The site to be covered on this RNA polymerase sigma-70 factor from Sphingobacterium is chemically mixed. It is almost entirely helical, with leucines, isoleucines and alanines lying among arginines, lysines and asparagines. A binder has to bury the nonpolar surface without leaving the polar groups short of partners.

Target sequence: MKNYNTYSEKELQNAIAEGDLQAFNEFYNRYVDNLIHFVHGKLDDLEESKDIVQEIFVTIWREKEAITLINSISSYLYRIAINKSLNIFRRGKIEAKYIASLGDYLANQQVTLEEISLEEEQEKTLQNALKELPEKMRLIFELRYYKGKSNQEIADLLNISIQTVSTQMKRALKTIRKHTQILVFMAILINL

Starting binder sequence: SDVLKEAAEEAAEKLEELLELMGDFDEIDITIEESDSGNMVIIITGSEEVEDDDGEEVEKETLGIYVVKEKDDDDDDEAEVILVYVGEVN

This is the structural model for those sequences.
Amino acid sequence: MKNYNTYSEKELQNAIAEGDLQAFNEFYNRYVDNLIHFVHGKLDDLEESKDIVQEIFVTIWREKEAITLINSISSYLYRIAINKSLNIFRRGKIEAKYIASLGDYLANQQVTLEEISLEEEQEKTLQNALKELPEKMRLIFELRYYKGKSNQEIADLLNISIQTVSTQMKRALKTIRKHTQILVFMAILINL
Amino acid sequence: SDVLKEAAEEAAEKLEELLELMGDFDEIDITIEESDSGNMVIIITGSEEVEDDDGEEVEKETLGIYVVKEKDDDDDDEAEVILVYVGEVN
């Protein structure tokens, strides 16, 4: 008879990935109360909090084959809990102060190797989208966002009207927009 | 701090201008909030009507949370804006 209470997190992750339901039950028992307490502290609604935590564990079991790729299962569980809490969060139902608290928690979390790689993937996605632009559109975009030129400066540099610069810029943005979610694209643009 | 507040206001204006230019949302709401840690947080909700599988129009809401904080190696009063959450909400 296996003694799951002596398993490390990694040993549980490996057993869960192989479909071991008893390992999953031990994993559940280790985290369920702490997760409910955390979510309840944010939502102040115990039944909703329990539903969210149940959904977390359903998700883990459904995607169990990938669980061994996770470096910190604790951090992953709390990130899912926050994301699910925000997904059911309707504007005006909970105060902006509490939304800011969740955002601040996410910003202060230590960056993992997966999150560093995600930022690099966003930049690669932008570079690939730029390669799909016609050469003139790409040049106008790069002068504006990488070189910091105003539309008038671009017009002067390229010997074209300012209206042409504006039109080409709008087309470039819409083309690049197709390759990423709008709010992610906005984050990229305001940091250039 | 005043530096982060000014940076957050500038970033929120840029975000609003760009979002209006792109036209993805029918309605946009932007709120700036100071967190307990002193960071500034930009909260964006955008709504649009979309068709579901049955052809009926339903409202889709998207929530974005951006945090404005000081750069790690910065003694020049510079701020960075980090997107920490984006998702559809019901």

The binder is a 90-residue miniprotein that meets the target with a helix and four strands. All structures and changes in binding described here come from computational prediction, not laboratory measurement. Each variant mutates the incumbent, the best binder so far, and is compared with it.

## Variant 1: Leu21→Trp/Asp29→Glu/Val67→Ser/Val89→Gln

Val67, on strand 3, rests against target Gly103 and Ala107, while the other three residues only graze the target. Predicted binding is essentially unchanged, and the incumbent stays. Glu29 forms a salt bridge with target Arg91 and Gln89 hydrogen-bonds to the backbone of target Phe89, but Ser67 nearly loses contact and Trp21 finds no lasting partner. Gains and losses may cancel.

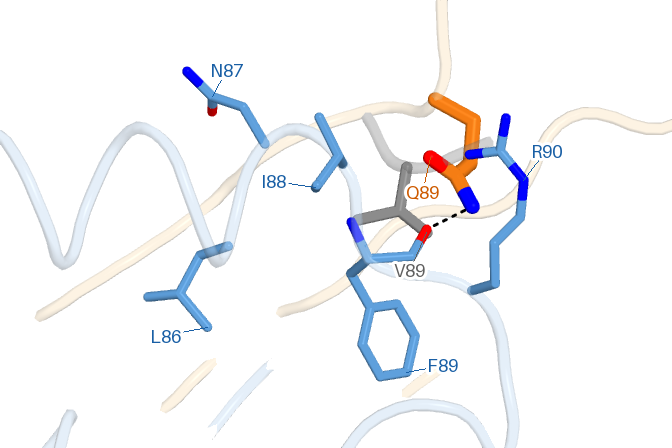
Val89→Gln near target Leu86, Asn87, Phe89 and Arg90, with the old side chain gray, the new one orange and target residues blue. Here and below, any dashes link polar atoms that lie close in one sampled model; the discussion ignores those that don't recur across predictions.

## Variant 2: Lys69→Arg

Lys69, on strand 3, brushes target Ala107 and Asn108. The variant ranks level with the incumbent and is not kept. Arginine hydrogen-bonds to the backbone of target Ala107, but a bond at the rim probably just replaces one to water.

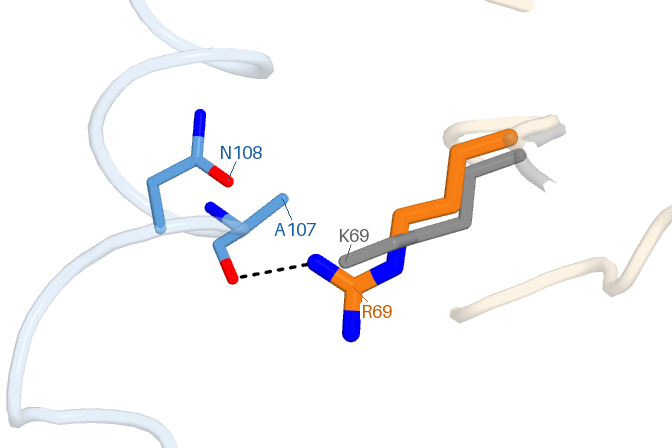
Lys69→Arg beside target Ala107 and Asn108.

## Variant 3: Met22→Leu/Glu33→Ala/Glu61→Gly/Glu88→Ala

Met22, in the helix, lies against target Leu173, Lys174, Arg177 and Ile182, and Glu33, on strand 1, spans target Ala96, Lys97 and Ala100. Glu61 and Glu88 make only glancing contact. This variant underperforms in silico. Leu22 no longer reaches target Arg177, Ala33 keeps only target Ala96, and positions 61 and 88 fall out of contact. Shorter side chains plausibly cover too little surface, though no single mutation can be blamed.

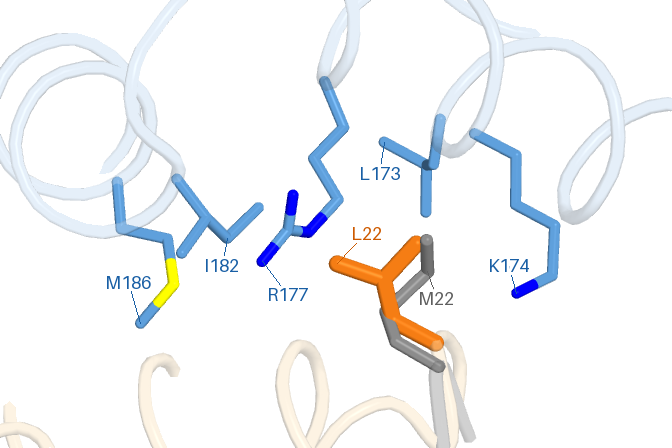
Met22→Leu among target Leu173, Lys174, Arg177 and Ile182.

## Variant 4: Leu19→Asp/Met22→Tyr/Tyr66→Ile/Val84→Tyr

Leu19 covers target Ile182, Leu183 and Met186, with Met22 close by. Tyr66 contacts target Ala187 and hydrogen-bonds to the backbone of target Leu183, while Val84 fits against target Gly103, Leu106 and Ala107. The set is predicted to weaken binding severely. No reliable complex emerges, so new contacts cannot be read. A charge on a greasy patch and a large ring in a valine's space are both plausible causes.

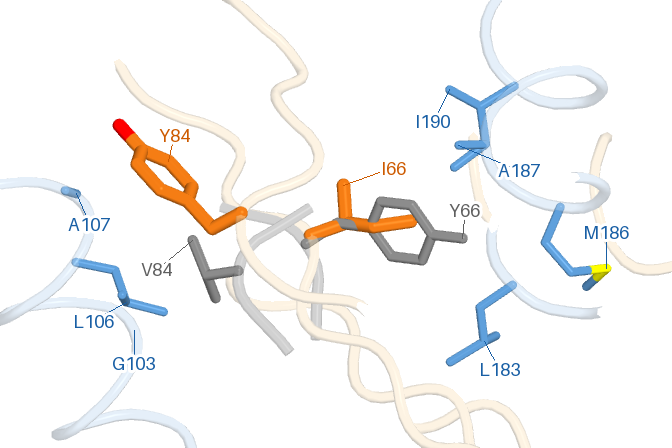
Val84→Tyr/Tyr66→Ile with target Gly103, Leu106, Ala107, Leu183 and Ala187.

## Variant 5: Met22→Trp

Here only Met22 changes, in its place between target Leu173 and Ile182. The variant scores about even with the incumbent, which is retained. Tryptophan gives up target Lys174, adds target Phe185 and makes a backbone hydrogen bond to target Arg177. The position appears to have room for a large ring without profiting from it.

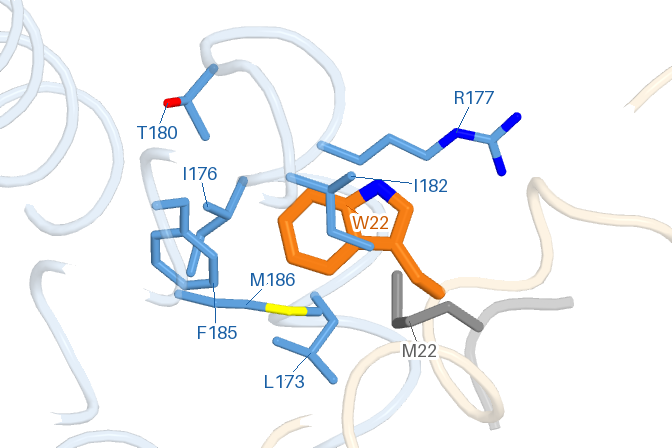
Met22→Trp among target Leu173, Arg177, Ile182 and Phe185.

## Variant 6: Leu83→Ser

The binder's Leu83, on strand 4, sits against target Val184 and Ala187. Predicted binding is reduced. Serine only skims target Ala187, and new contacts along the binder's helix, including a salt bridge from Glu17 to target Arg144, do not compensate. This patch probably needs the nonpolar bulk that leucine supplies.

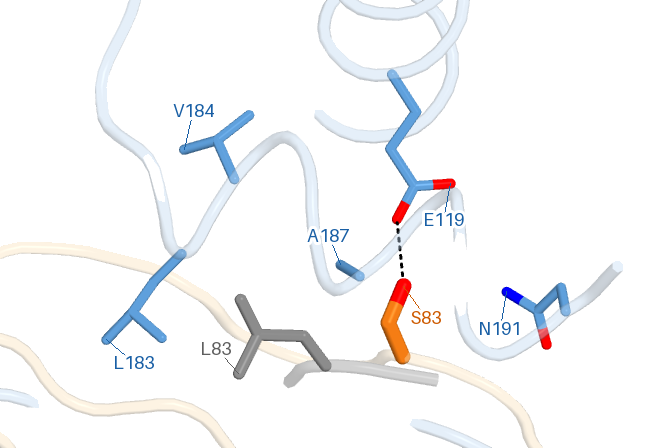
Leu83→Ser near target Leu183, Val184 and Ala187.

## Variant 7: Phe25→His/Ile43→Asn/Tyr66→Phe/Glu88→Ile

Phe25, in a loop, touches target Ile182, and Ile43, on strand 2, covers target Ala96 and Ile99. Tyr66 lies by target Leu183 and Ala187, and Glu88 grazes target Asn87. The variant ranks worse. The binder shifts position, His25 disengages and Asn43 retains only target Ile99, while Phe66 adds target Ile190 and Ile88 meets target Asn83. Making two hydrophobic contact residues polar may be the cost, but the effects cannot be separated.

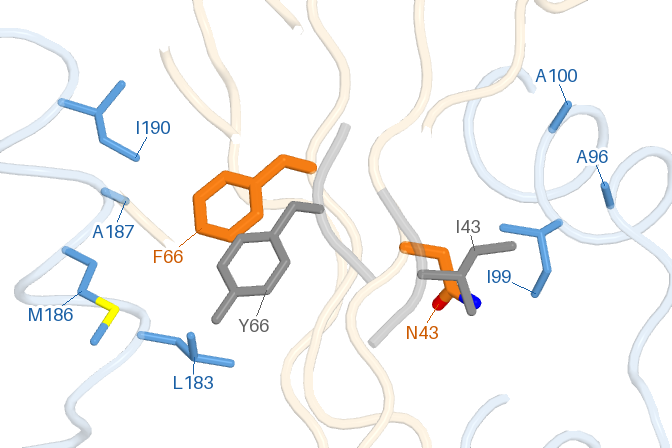
Tyr66→Phe/Ile43→Asn with target Ala96, Ile99, Ala187 and Ile190.

## Variant 8: Val67→Asn

Val67 faces the flat surface formed by target Gly103 and Ala107. The variant scores below the incumbent. Asparagine keeps only target Ala107, and its amide may be a poor match for this surface. Polarity alone is an incomplete explanation, since serine was tolerated here among the other mutations of variant 1.

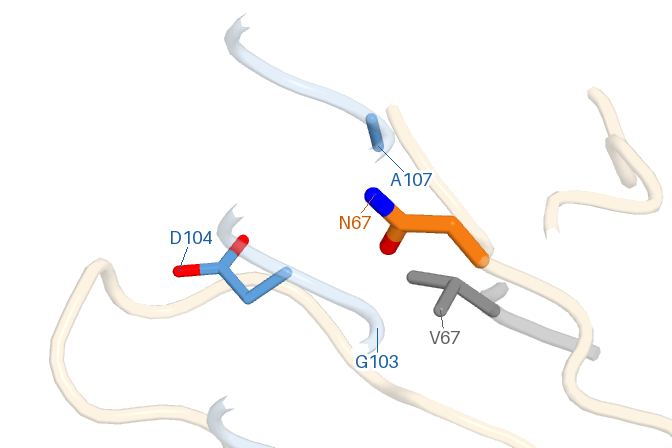
Val67→Asn facing target Gly103, Asp104 and Ala107.

## Variant 9: Asp29→Lys/Tyr66→Trp/Tyr85→Ile/Val89→Ile

Tyr85, on strand 4, leans on target Leu86 and hydrogen-bonds to target Asn87, and Tyr66 bonds to the backbone of target Leu183. Asp29 and Val89 are peripheral. Predicted binding is sharply reduced, and the binder cannot be placed with any certainty. Tryptophan may crowd position 66, or isoleucine may fail to replace the ring at 85, but neither is tested alone.

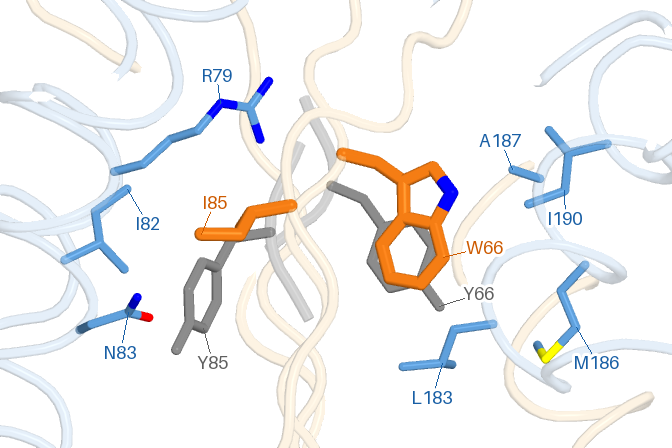
Tyr85→Ile/Tyr66→Trp with target Arg79, Ile82, Asn83, Leu183 and Ala187.

## Variant 10: Leu63→Gln/Ile65→Leu/Tyr66→Phe/Glu70→Pro

All four sit on strand 3. Leu63 touches target Leu86, Ile65 touches target Leu86 and Ile99, Tyr66 meets target Leu183 and Ala187, and Glu70 has no regular partner. The variant outperforms the incumbent in silico and replaces it, carrying all four mutations forward.

Gln63 still contacts target Leu86, Leu65 keeps only target Ile99, and Phe66 trades its hydrogen bond for contact with target Ile190. Pro70 stays clear of the target, while Glu61 gains a salt bridge to target Arg90. The strand may seat better overall, although this variant cannot apportion the credit.

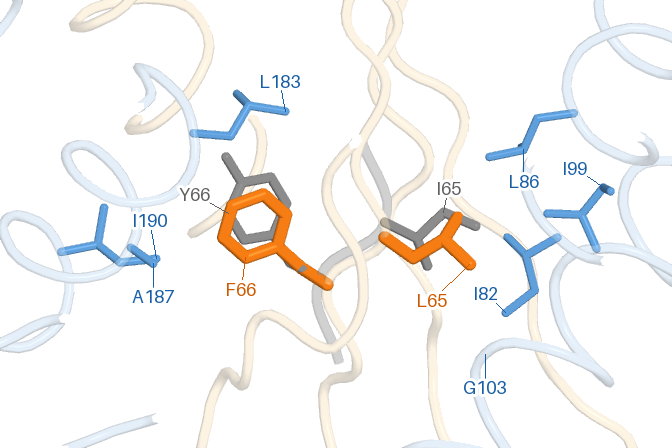
Ile65→Leu/Tyr66→Phe with target Leu86, Ile99, Ala187 and Ile190.

## Variant 11: Leu65→Ile

This mutation restores the original residue at position 65, where leucine touches target Ile99. The variant ranks far worse. Isoleucine regains target Leu86, so the local contacts do not explain the drop, although distant Leu19 and Met22 lose some of theirs. Branching next to the backbone may alter how the strand seats. Leucine is clearly preferred in this background, which suggests that it contributed to variant 10.

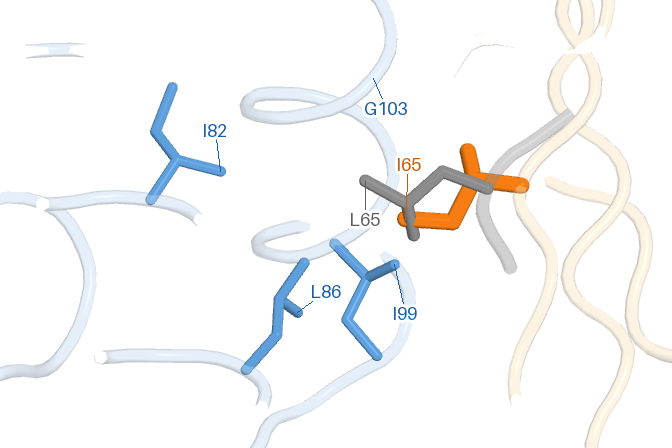
Leu65→Ile among target Ile82, Leu86, Ile99 and Gly103.

## Variant 12: Val86→Ser

In the incumbent, Val86 on strand 4 contacts target Gln181 and Leu183 and makes a backbone hydrogen bond to target Arg79. The mutation is predicted to strengthen binding and is carried forward. Serine hydrogen-bonds to target Gln181, and elsewhere Glu48 and Met22 gain a salt bridge and a backbone hydrogen bond, respectively, to target Arg177. A small hydroxyl probably suits the neighboring amide and may let the binder settle differently.

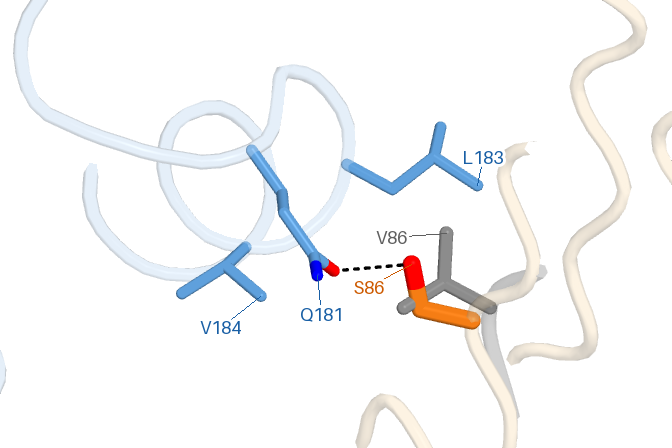
Val86→Ser beside target Gln181, Leu183 and Val184.

## Variant 13: Val89→Glu

Val89, near the binder's C terminus, now has no persistent contact. Predicted binding holds steady, and the incumbent remains. Glutamate hydrogen-bonds to target Asn83, while the bond from Ser86 to target Gln181 disappears. This may be an even trade, and it cautions against crediting serine's benefit to that bond alone.

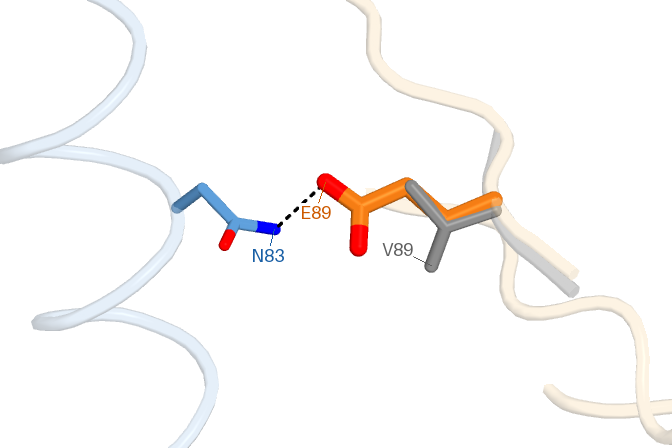
Val89→Glu beside target Asn83.

## Variant 14: Asp2→Glu

Asp2 lies at the start of the helix, away from the target. The variant ranks alongside the incumbent and is not adopted. Glutamate also makes no contact, so keeping the same charge at a remote position probably leaves the interface undisturbed.

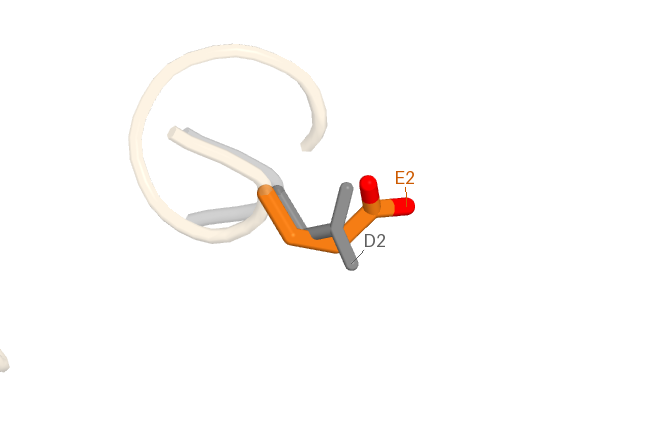
Asp2→Glu, with no target residue near enough to be drawn.

## Variant 15: Gln63→Leu/Lys69→Arg/Tyr85→Phe/Ser86→Ala

In the incumbent, Gln63 hydrogen-bonds to target Asn83 and Asn87, and Ser86 to target Gln181. Tyr85 lies against target Arg79, Ile82 and Leu86, while Lys69 is free. The variant scores far below the incumbent. Leu63 contacts target Leu86 and Phe89, Phe85 moves toward the target's asparagines, and Ala86 touches target Leu183. Arg69 repeats its bond from variant 2. Removing hydrogen-bonding groups at 63, 85 and 86 likely leaves polar target groups poorly partnered.

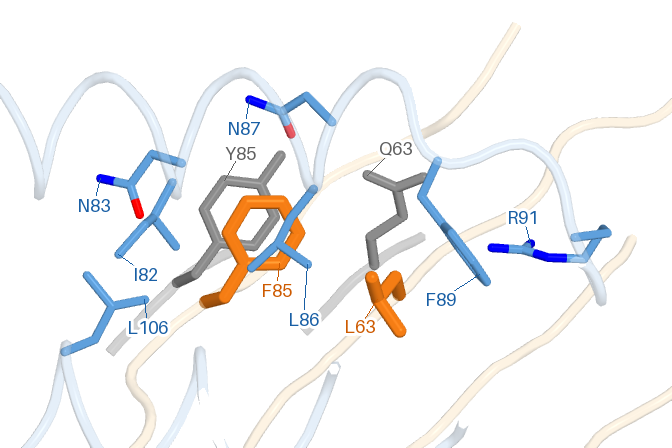
Tyr85→Phe/Gln63→Leu among target Asn83, Leu86, Asn87 and Phe89.

## Variant 16: Thr31→Ile/Glu61→Leu/Gln63→Ile/Ser86→Ala

Thr31, on strand 1, touches target Phe89, Glu61 pairs with target Arg90, and Gln63 and Ser86 bond to the target's amides. The set is predicted to weaken binding greatly. All four replacements still touch the target, but the salt bridge and hydrogen bonds of the old side chains are gone. As in variant 15, nonpolar contact seems a poor substitute for polar pairing here.

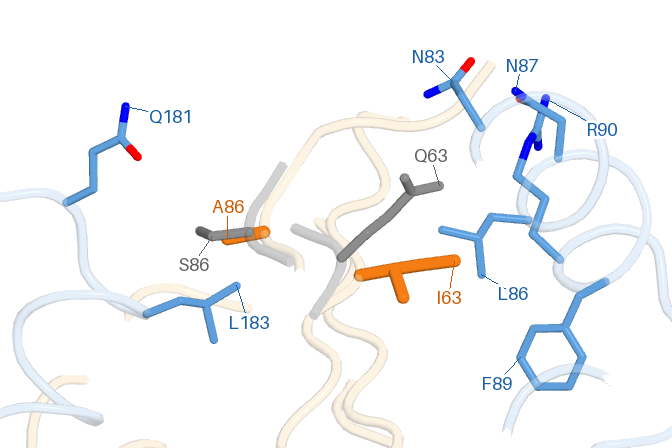
Gln63→Ile/Ser86→Ala with target Asn83, Leu86, Asn87, Gln181 and Leu183.

## Variant 17: Val81→Ser

Val81, on strand 4, contacts target Ile190 and makes a backbone hydrogen bond to target Asn191. Predicted binding is about the same, so valine stays. Serine loses the nonpolar contact but preserves the backbone bond. This side chain appears dispensable, perhaps because Leu15 and Phe66 also cover target Ile190.

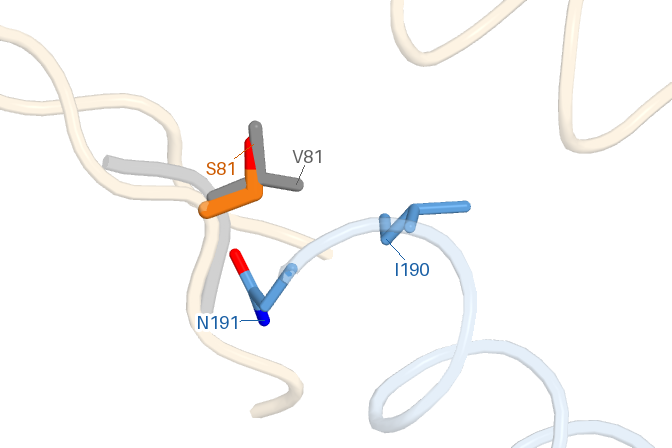
Val81→Ser next to target Ile190 and Asn191.

## Variant 18: Glu61→Met/Gln63→Glu/Lys69→Asn/Tyr85→Trp

Glu61 pairs with target Arg90, Gln63 bonds to target Asn83 and Asn87, Tyr85 rests by target Arg79, Ile82 and Leu86, and Lys69 has no partner. The variant underperforms badly in silico. Glu63 takes over the salt bridge but loses the asparagine bonds, Met61 lies along target Arg90, and Asn69 stays free. Trp85 spreads to target Asn83 and Leu106, while Leu21 and Met22 lose target Leu173. Lost hydrogen bonds or the larger ring could be responsible.

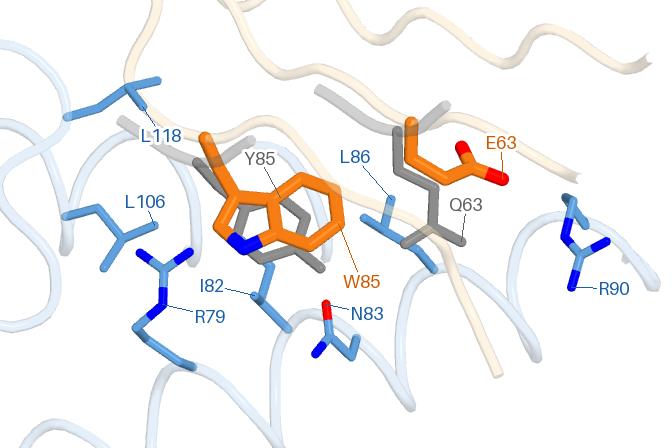
Tyr85→Trp/Gln63→Glu among target Arg79, Ile82, Asn83, Leu86 and Arg90.

## What this target wants

The best design is variant 12, which carries Leu63→Gln/Ile65→Leu/Tyr66→Phe/Glu70→Pro/Val86→Ser. It ranks far better than the starting binder, and its interface is predicted with confidence.

Final binder sequence: SDVLKEAAEEAAEKLEELLELMGDFDEIDITIEESDSGNMVIIITGSEEVEDDDGEEVEKETQGLFVVKPKDDDDDDEAEVILVYSGEVN

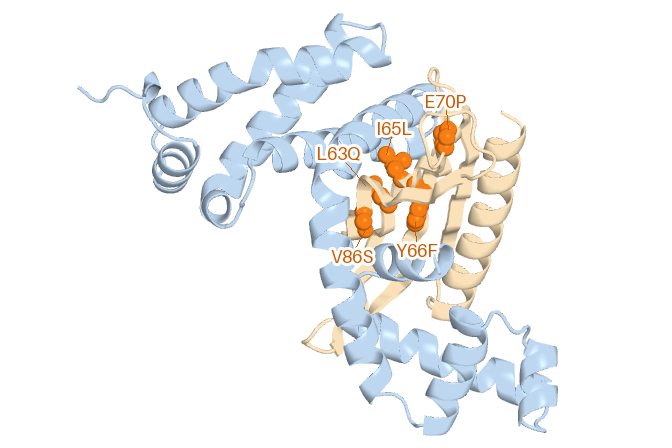
The final complex, with the target pale blue, the binder pale orange and side chains that differ from the start as orange spheres.

The predictions favor nonpolar cover for the target's C-terminal helix, from Ile182 to Ile190, supplied by the binder's Leu15, Leu18, Leu19, Met22, Phe25, Phe66 and Leu83. On the other part of the site, they favor leucine over isoleucine at binder position 65, against target Ile99, and valine over asparagine at 67. Single mutations support the choices at 65, 67 and 83 directly.

Where the target presents amides and charges, the predictions favor polar partners. The binder's Ser86 sits beside target Gln181, its Gln63 between target Asn83 and Asn87, and its Glu61 against target Arg90, with Tyr85 retained nearby. Only the serine is tested alone, but every variant that replaces Gln63 ranks far worse. The binder's Ser35, Ser37 and Asn39 also hydrogen-bond to target Asp104, though they are never varied.

The changes to avoid, by these predictions, are shrinking Leu83, restoring isoleucine at 65 and making the polar cluster greasy. Extra hydrogen bonds from binder positions 69 and 89 bring no computed gain, and matching the chemistry of each patch appears to matter more than adding contacts.